The target was a lipocalin-like domain-containing protein from Flavobacteriaceae, possibly just one domain of the full protein. Its binding site was a largely hydrophobic stretch of beta strands, bordered by a helix and by loops carrying charged side chains. The binder was a 117-residue nanobody (VHH).

Target sequence: MKHILFLACILISVSAYSQTEKELIGKWHLIGFTTPEGNKKSIQEEFGTTEVYQIFYKDHVFVSTIGDEEYSGTWELKDNNKELEIETDDGPLRFHVVYADKKKRTISNGMLGTLEYVRAANE

Starting nanobody: QVQLVESGGGLVQSGDSLRLSCTASGRTLGLMIMGWYRQAPGKRRELVADITSEGKTLYADSVKGRFTISRDNTKDTVYLQMNSLKPEDTAVYYCNAQLIVVAAFYWGKGTQVTVSS

This is the structural model for those sequences.
Amino acid sequence: MKHILFLACILISVSAYSQTEKELIGKWHLIGFTTPEGNKKSIQEEFGTTEVYQIFYKDHVFVSTIGDEEYSGTWELKDNNKELEIETDDGPLRFHVVYADKKKRTISNGMLGTLEYVRAANE
Amino acid sequence: QVQLVESGGGLVQSGDSLRLSCTASGRTLGLMIMGWYRQAPGKRRELVADITSEGKTLYADSVKGRFTISRDNTKDTVYLQMNSLKPEDTAVYYCNAQLIVVAAFYWGKGTQVTVSS
Repeated sequence: MKHILFLACILISVSAYSQTEKELIGKWHLIGFTTPEGNKKSIQEEFGTTEVYQIFYKDHVFVSTIGDEEYSGTWELKDNNKELEIETDDGPLRFHVVYADKKKRTISNGMLGTLEYVRAANE
Repeated sequence: QVQLVESGGGLVQSGDSLRLSCTASGRTLGLMIMGWYRQAPGKRRELVADITSEGKTLYADSVKGRFTISRDNTKDTVYLQMNSLKPEDTAVYYCNAQLIVVAAFYWGKGTQVTVSS
């Protein structure tokens, strides 16, 4: 079953950025989560830890972690690198790239809201 | 891992109401979206309703005004109140929960809803 409902929930896209694959490859630390209603969430309270990561490998393997828990899939940049798609056994999850550079990235999904990442220093 | 257990399905008459529930157990922190999908014989599984942990809802057009999704985060439980049921609502109803930050999706085993005319 594919779950694509969330791709289209953003009413107005303001993104002027795209993500290069070279910049995306590496490890990223989740530092911000804001709901679609604009409510900032505590990462510690929401996930039970601040150690929440996304890891993008050159061979398009995707790994994400919450503390010691690990999840995997594959990644692809689409729509001229303005969309990030993560494929899993349960189907794709799509994010719009809101901001991206070598050190920071922001992605969004209409039902979930906005996720802010910084590049992990040791990766 | 997350386990989802549905209840509340059954056989009813056209115009009747049913209430489905689904309770999550296991790793329930970070389940930002819970919802209901349905699959009728010979059809693809389709969204019925989703709800976020903040209470934002999304409904399929075919159920708007008749179905209401709600969520009790203290019990990790999502509900689907189904009013004015029609034979076209006959399907297996599946609970869904999403740990989106890691792209993980969980499904219940489903509960049958049958609406006779």

Residues are numbered sequentially along each chain, not by an antibody scheme. All structures and binding effects here are computed predictions, not laboratory measurements.

At the start, the binder's CDR1 lay against target E46, F47 and E69. CDR2 touched target T35, K41 and M111, while CDR3 covered the strands around target I66, Y71 and L93. Each round mutated the best design so far, called the parent, and was compared with it.

## Round 1: E54->S

E54->S in CDR2 ranked lower than the parent. The glutamate had touched target T35 and formed a salt bridge with target K41. Serine is short and uncharged, so losing that pairing is a plausible cause, although the variant could not be placed reliably on the target.

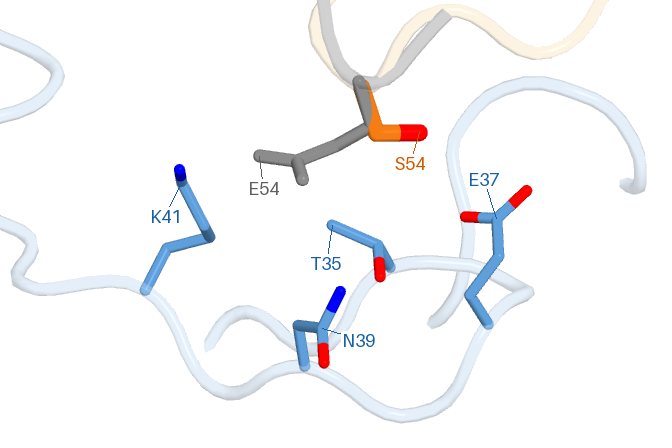
E54->S overlaid on the parent's pose near target T35, E37, N39 and K41, with the old side chain gray, the new one orange and target residues blue. Throughout, dashed lines are the polar contacts of just the one model drawn; the text follows the consensus of the predictions, so the two can differ.

## Round 2: L58->E

With L58->E in CDR2, the ranking hardly moved. Glutamate rested against target M111 as leucine had, while binder M32 lost touch with target F47. The position apparently tolerated a charge, but the parent was kept.

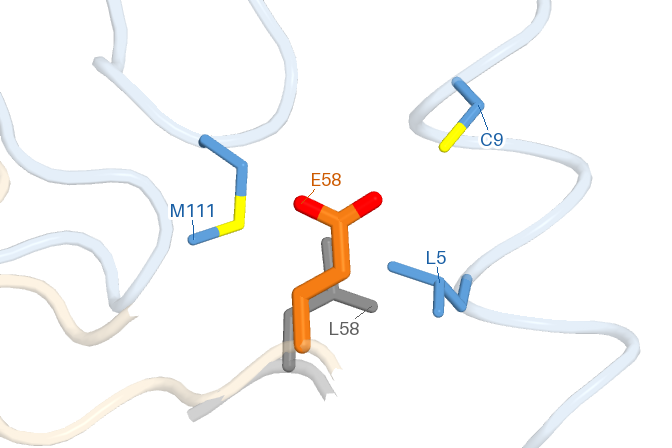
L58->E with target L5, C9 and M111.

## Round 3: I100->V + F105->Y

The CDR3 pair I100->V + F105->Y ranked about level with the parent and was not kept. Valine retained the contacts with target L93 and L112, and tyrosine those with target D90 and L93, as might be expected of conservative changes. Elsewhere, binder M32 left target F47 and L112, and binder I33 reached L112. Binder E54 gained a hydrogen bond to target N39 but came near the like-charged E37.

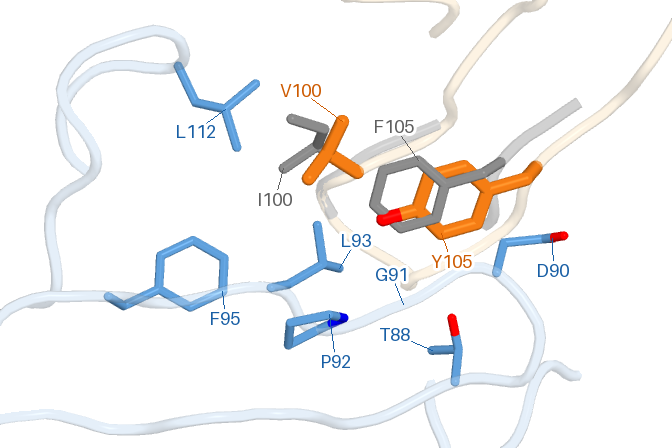
I100->V + F105->Y among target residues including D90, L93 and L112.

## Round 4: I100->V

On its own, I100->V again ranked much like the parent, which stayed. The smaller side chain still met target L112 and traded L93 for F33, while binder I33 also reached L112. Isoleucine's extra carbon seemed dispensable.

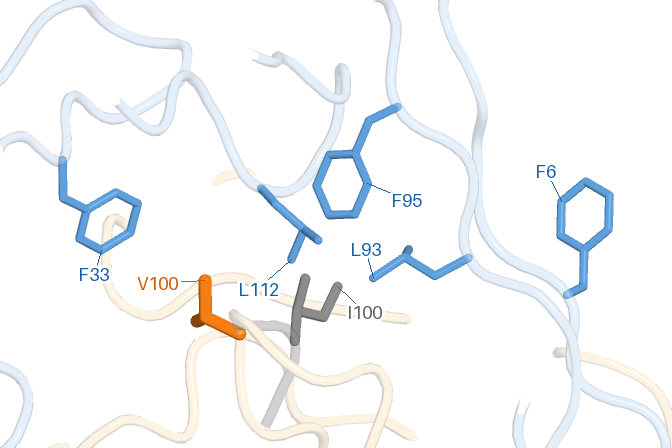
I100->V near target F33, L93, F95 and L112.

## Round 5: G30->R

G30->R in CDR1 produced a design that ranked lower. The glycine's backbone had been hydrogen-bonded to the backbone of target E46. The variant's binding position was uncertain, but a large side chain may have crowded the helix or disfavored a loop shape that glycine allows.

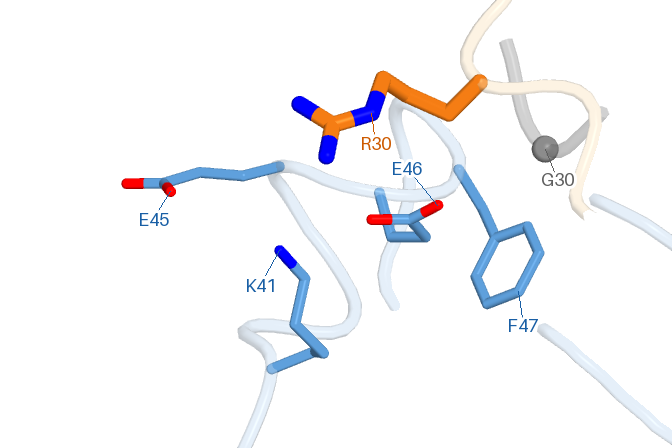
G30->R overlaid on the parent's pose beside target K41, E45, E46 and F47.

## Round 6: F105->W

F105->W in CDR3 left the ranking essentially unchanged and was not adopted. Phenylalanine had touched target D90 and L93, whereas tryptophan kept only D90. The larger ring brought no evident advantage.

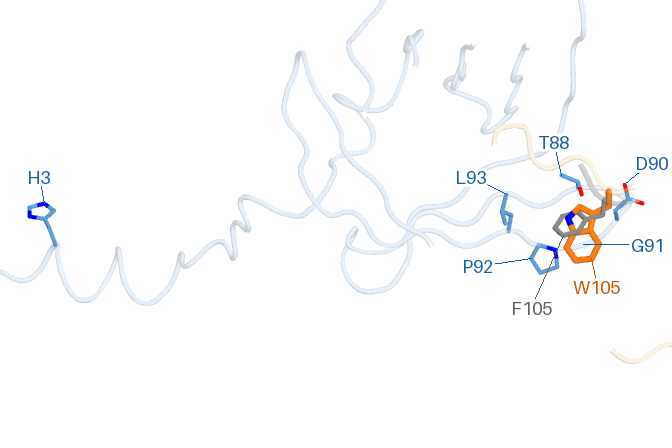
F105->W near target D90, G91, P92 and L93.

## Round 7: G30->L + L99->R

Combining G30->L + L99->R gave a design that ranked far lower. In the parent, G30 bonded to the backbone of target E46, and L99 in CDR3 lay against target I66 and Y71. No dependable arrangement emerged for the variant. Bulk at position 30 and a charge on that hydrophobic patch were both possible causes, and their effects could not be separated.

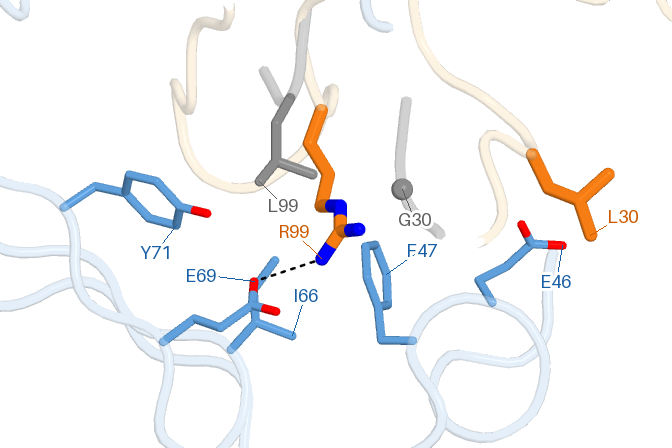
G30->L + L99->R with target E46, F47, I66, E69 and Y71.

## Round 8: T52->N

T52->N in CDR2 ranked higher and became the parent. Threonine had simply leaned against target M111. Asparagine kept that contact and added a hydrogen bond to the M111 backbone, suggesting that its amide suited the exposed main chain of this loop.

CDR1 changed its contacts too. Binder L31 now met target F33, E46 and F47, while binder R27 and G30 lost their hydrogen bonds to the helix backbone and L29 left F47. The gain may have owed something to this rearrangement, and the G30 bond was evidently not essential.

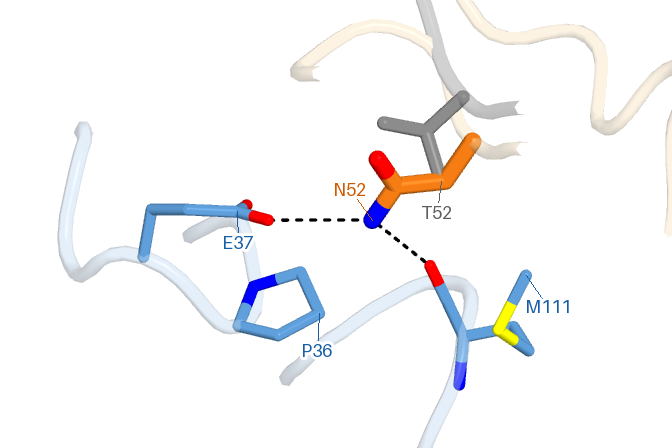
T52->N beside target P36, E37 and M111.

## Round 9: E54->M

The variant carrying E54->M ranked below the new parent. Glutamate had touched target T35, E37 and N39, with a hydrogen bond to N39 and a salt bridge to K41. Methionine touched only E37, and binder I33 lost target L112. Relief from the like charge of E37 apparently did not repay the lost polar bonds.

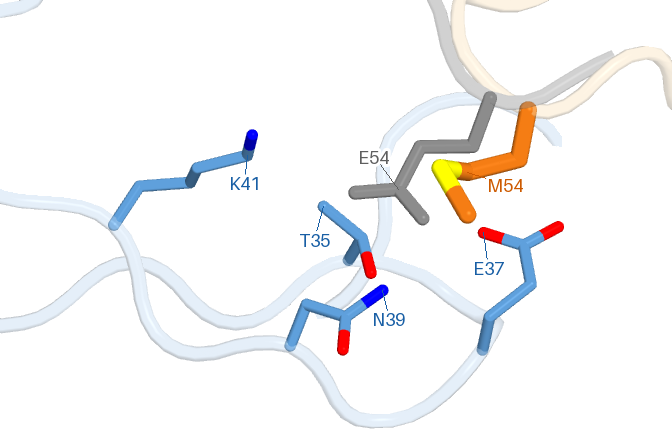
E54->M with target T35, E37, N39 and K41.

## Round 10: L31->I + I100->G

Together, L31->I + I100->G ranked higher, and both were carried forward. In CDR1, isoleucine kept leucine's contacts with target F33, E46 and F47 and added K41. In CDR3, glycine only grazed target L93, F95 and L112, where isoleucine had sat firmly against L93 and L112.

Binder T28 also gained target F47, and binder V101 gained F33. Removing a side chain may have let CDR3 settle differently, but neither mutation was tested alone, so the credit belonged to the pair.

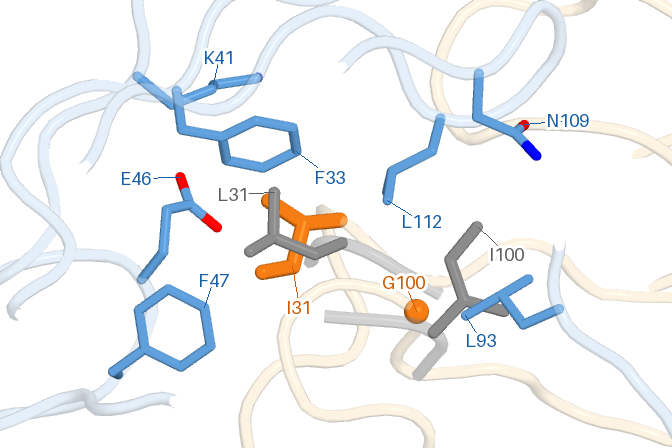
L31->I + I100->G among target residues including F33, K41, E46, F47, L93 and L112.

## Round 11: K56->R

Making K56->R in CDR2 had no clear effect on rank, so lysine remained. Arginine stayed against target M111 and reached P36, but lacked lysine's hydrogen bond to the backbone of target G110. The gain and loss may have offset each other.

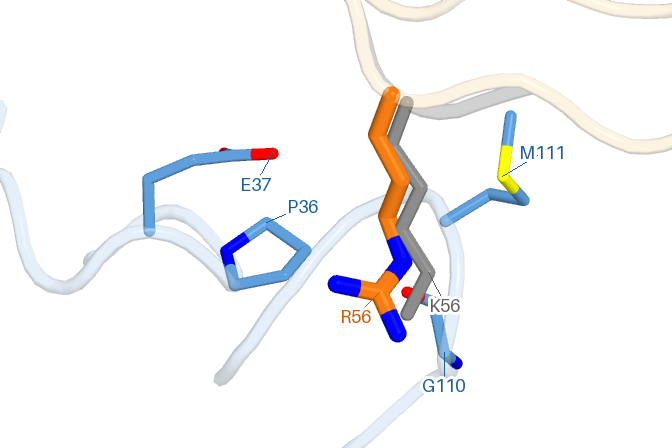
K56->R near target P36, E37, G110 and M111.

## Round 12: T28->Y

T28->Y in CDR1 ranked higher, giving a new parent. Threonine had reached only target F47. Tyrosine spanned F47, I66 and E69 and hydrogen-bonded to E69. A ring with a polar tip probably suited this hydrophobic patch with an acid at its edge. In CDR3, binder A103 gained target I86, while L99 lost F47.

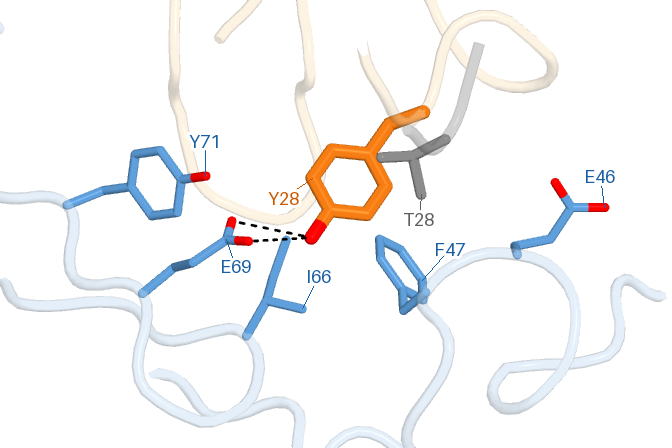
T28->Y with target E46, F47, I66, E69 and Y71.

## Round 13: E54->F

A lower rank followed E54->F. Phenylalanine touched target T35 and E37 but could not reproduce glutamate's hydrogen bonds to T35 and N39 or its salt bridge with K41. Binder L58 also left target M111. With small, flexible and aromatic replacements all ranking lower, the carboxylate looked like the valuable feature.

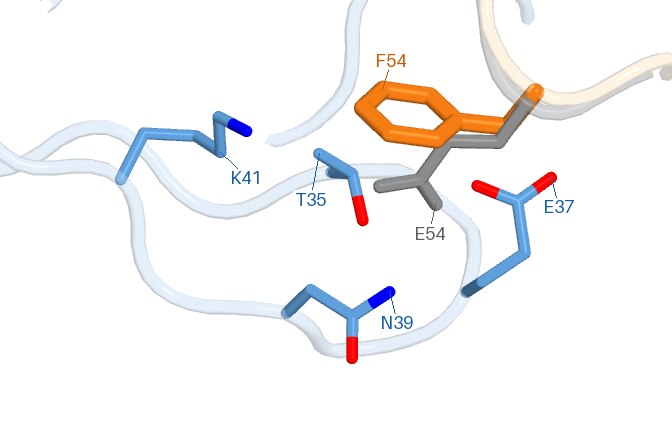
E54->F with target T35, E37, N39 and K41.

## Round 14: A103->L

A103->L in CDR3 ranked lower than the parent. Alanine had touched only target I86, and leucine added F62, L93 and F95. These extra hydrophobic contacts did not explain the result, though the larger side chain may have been a tight fit.

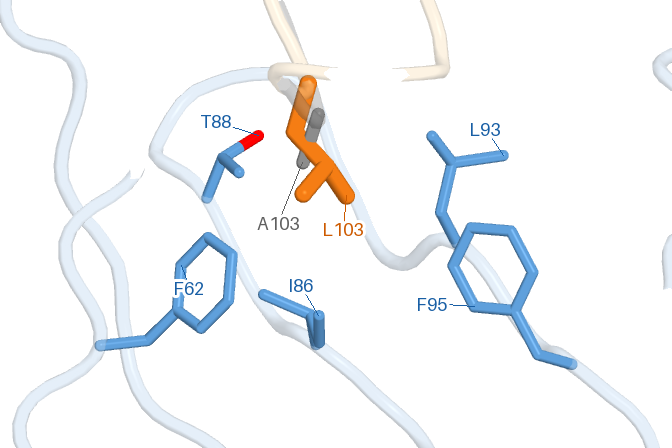
A103->L among target F62, I86, T88, L93 and F95.

## Round 15: Q98->P + V102->I

The design with Q98->P + V102->I, both in CDR3, ranked far lower. Glutamine had only brushed target L93, and proline made no lasting contact. Isoleucine kept valine's backbone hydrogen bond to target S64 and its contacts with I66 and Y71, but no longer nestled against S64.

The salt bridge between binder E54 and target K41 disappeared, binder Y28 stopped resting against target E69, and binder A103 left target I86. Proline may have distorted the base of the loop, though it was never tested alone.

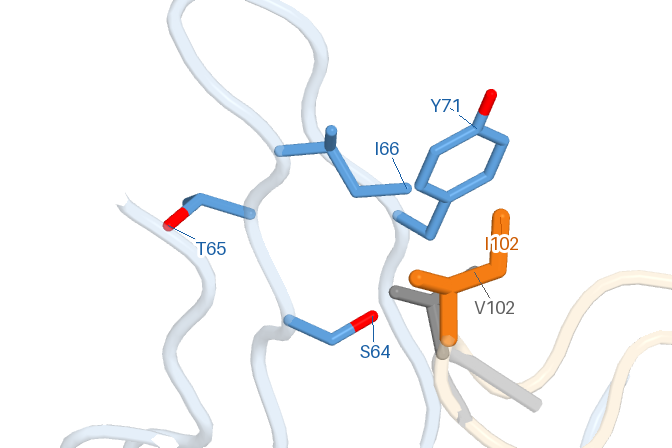
V102->I with target S64, T65, I66 and Y71.

## Round 16: T57->S + V102->I

T57->S + V102->I ranked below the parent. In CDR2, threonine's faint contact with target M111 faded with serine. Isoleucine preserved valine's interactions with target S64, I66 and Y71, but binder A103 again lost target I86. Extra bulk at 102 may have nudged its neighbor, although neither pair isolated that mutation.

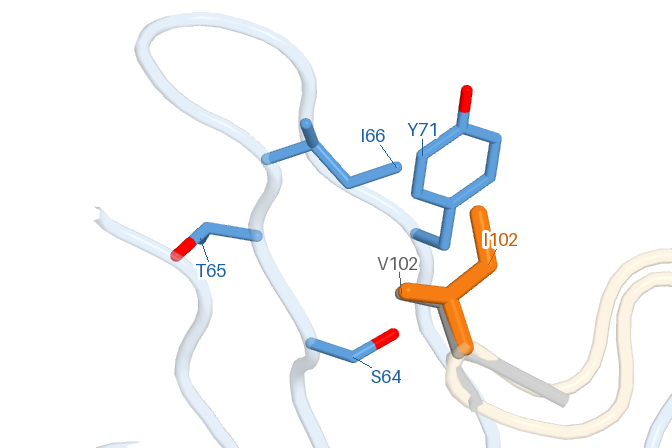
V102->I beside target S64, T65, I66 and Y71.

## Round 17: Y28->D

With Y28->D, the design ranked far lower. Aspartate held no consistent contact with the target, giving up tyrosine's hold on F47 and I66 and its hydrogen bond to E69. Binder A103 lost target I86 as well. A short acid probably could not cover the hydrophobic patch, and it may have been repelled by E69.

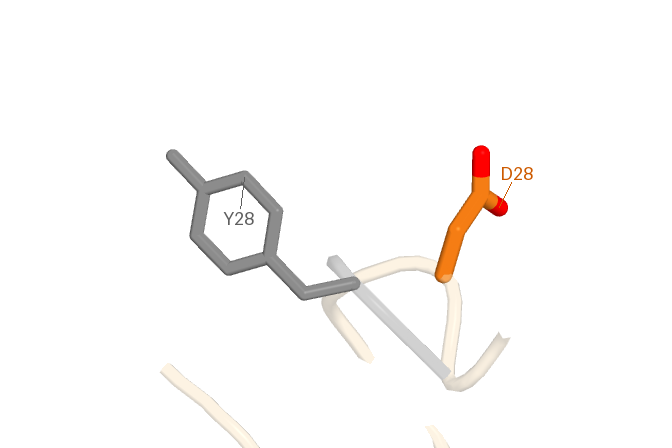
Y28->D with the parent overlaid on the new pose, where no target residue was close enough to draw.

## The final design

The best design was the one from round 12, carrying T28->Y + L31->I + T52->N + I100->G. It ranked far higher than the starting nanobody, and its interface was predicted with confidence.

Final nanobody: QVQLVESGGGLVQSGDSLRLSCTASGRYLGIMIMGWYRQAPGKRRELVADINSEGKTLYADSVKGRFTISRDNTKDTVYLQMNSLKPEDTAVYYCNAQLGVVAAFYWGKGTQVTVSS

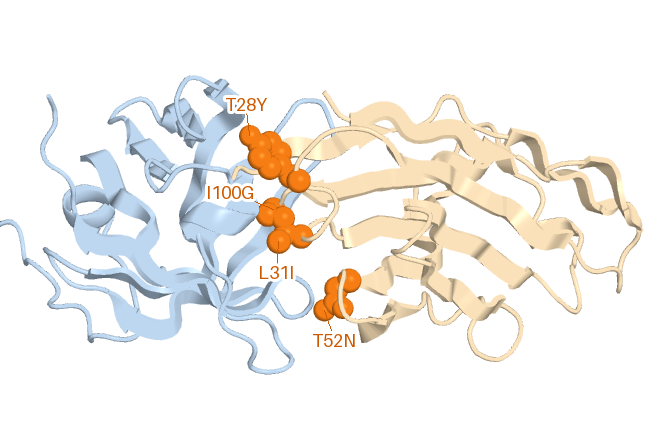
The final complex, with the target pale blue, the binder pale orange and the side chains that differ from the start as orange spheres.

## What the target wants

In CDR1, the predictions favored tyrosine at 28, covering target F47 and I66 and bonding to E69, which also formed a salt bridge with binder R27. A branched hydrophobic residue at 31 fitted against target F33 and F47.

In CDR2, they favored polar partners for the target's loops. Asparagine at 52 bonded to target E37 and the M111 backbone, and glutamate at 54 engaged target T35, N39 and K41.

In CDR3, the favored design used compact side chains. Binder V101 met target F33, F47, L112 and L115. Binder V102 lay against target I66 and Y71, with its backbone bonded to S64, and binder A103 touched target I86. Glycine at 100 was favored together with isoleucine at 31. There was some latitude for arginine at 56, glutamate at 58 and other aromatics at 105.

The predictions argued against aspartate at 28, large side chains at 30, uncharged replacements at 54 and leucine at 103. Arginine at 99, proline at 98, serine at 57 and isoleucine at 102 were also suspect, but appeared only in pairs that ranked lower.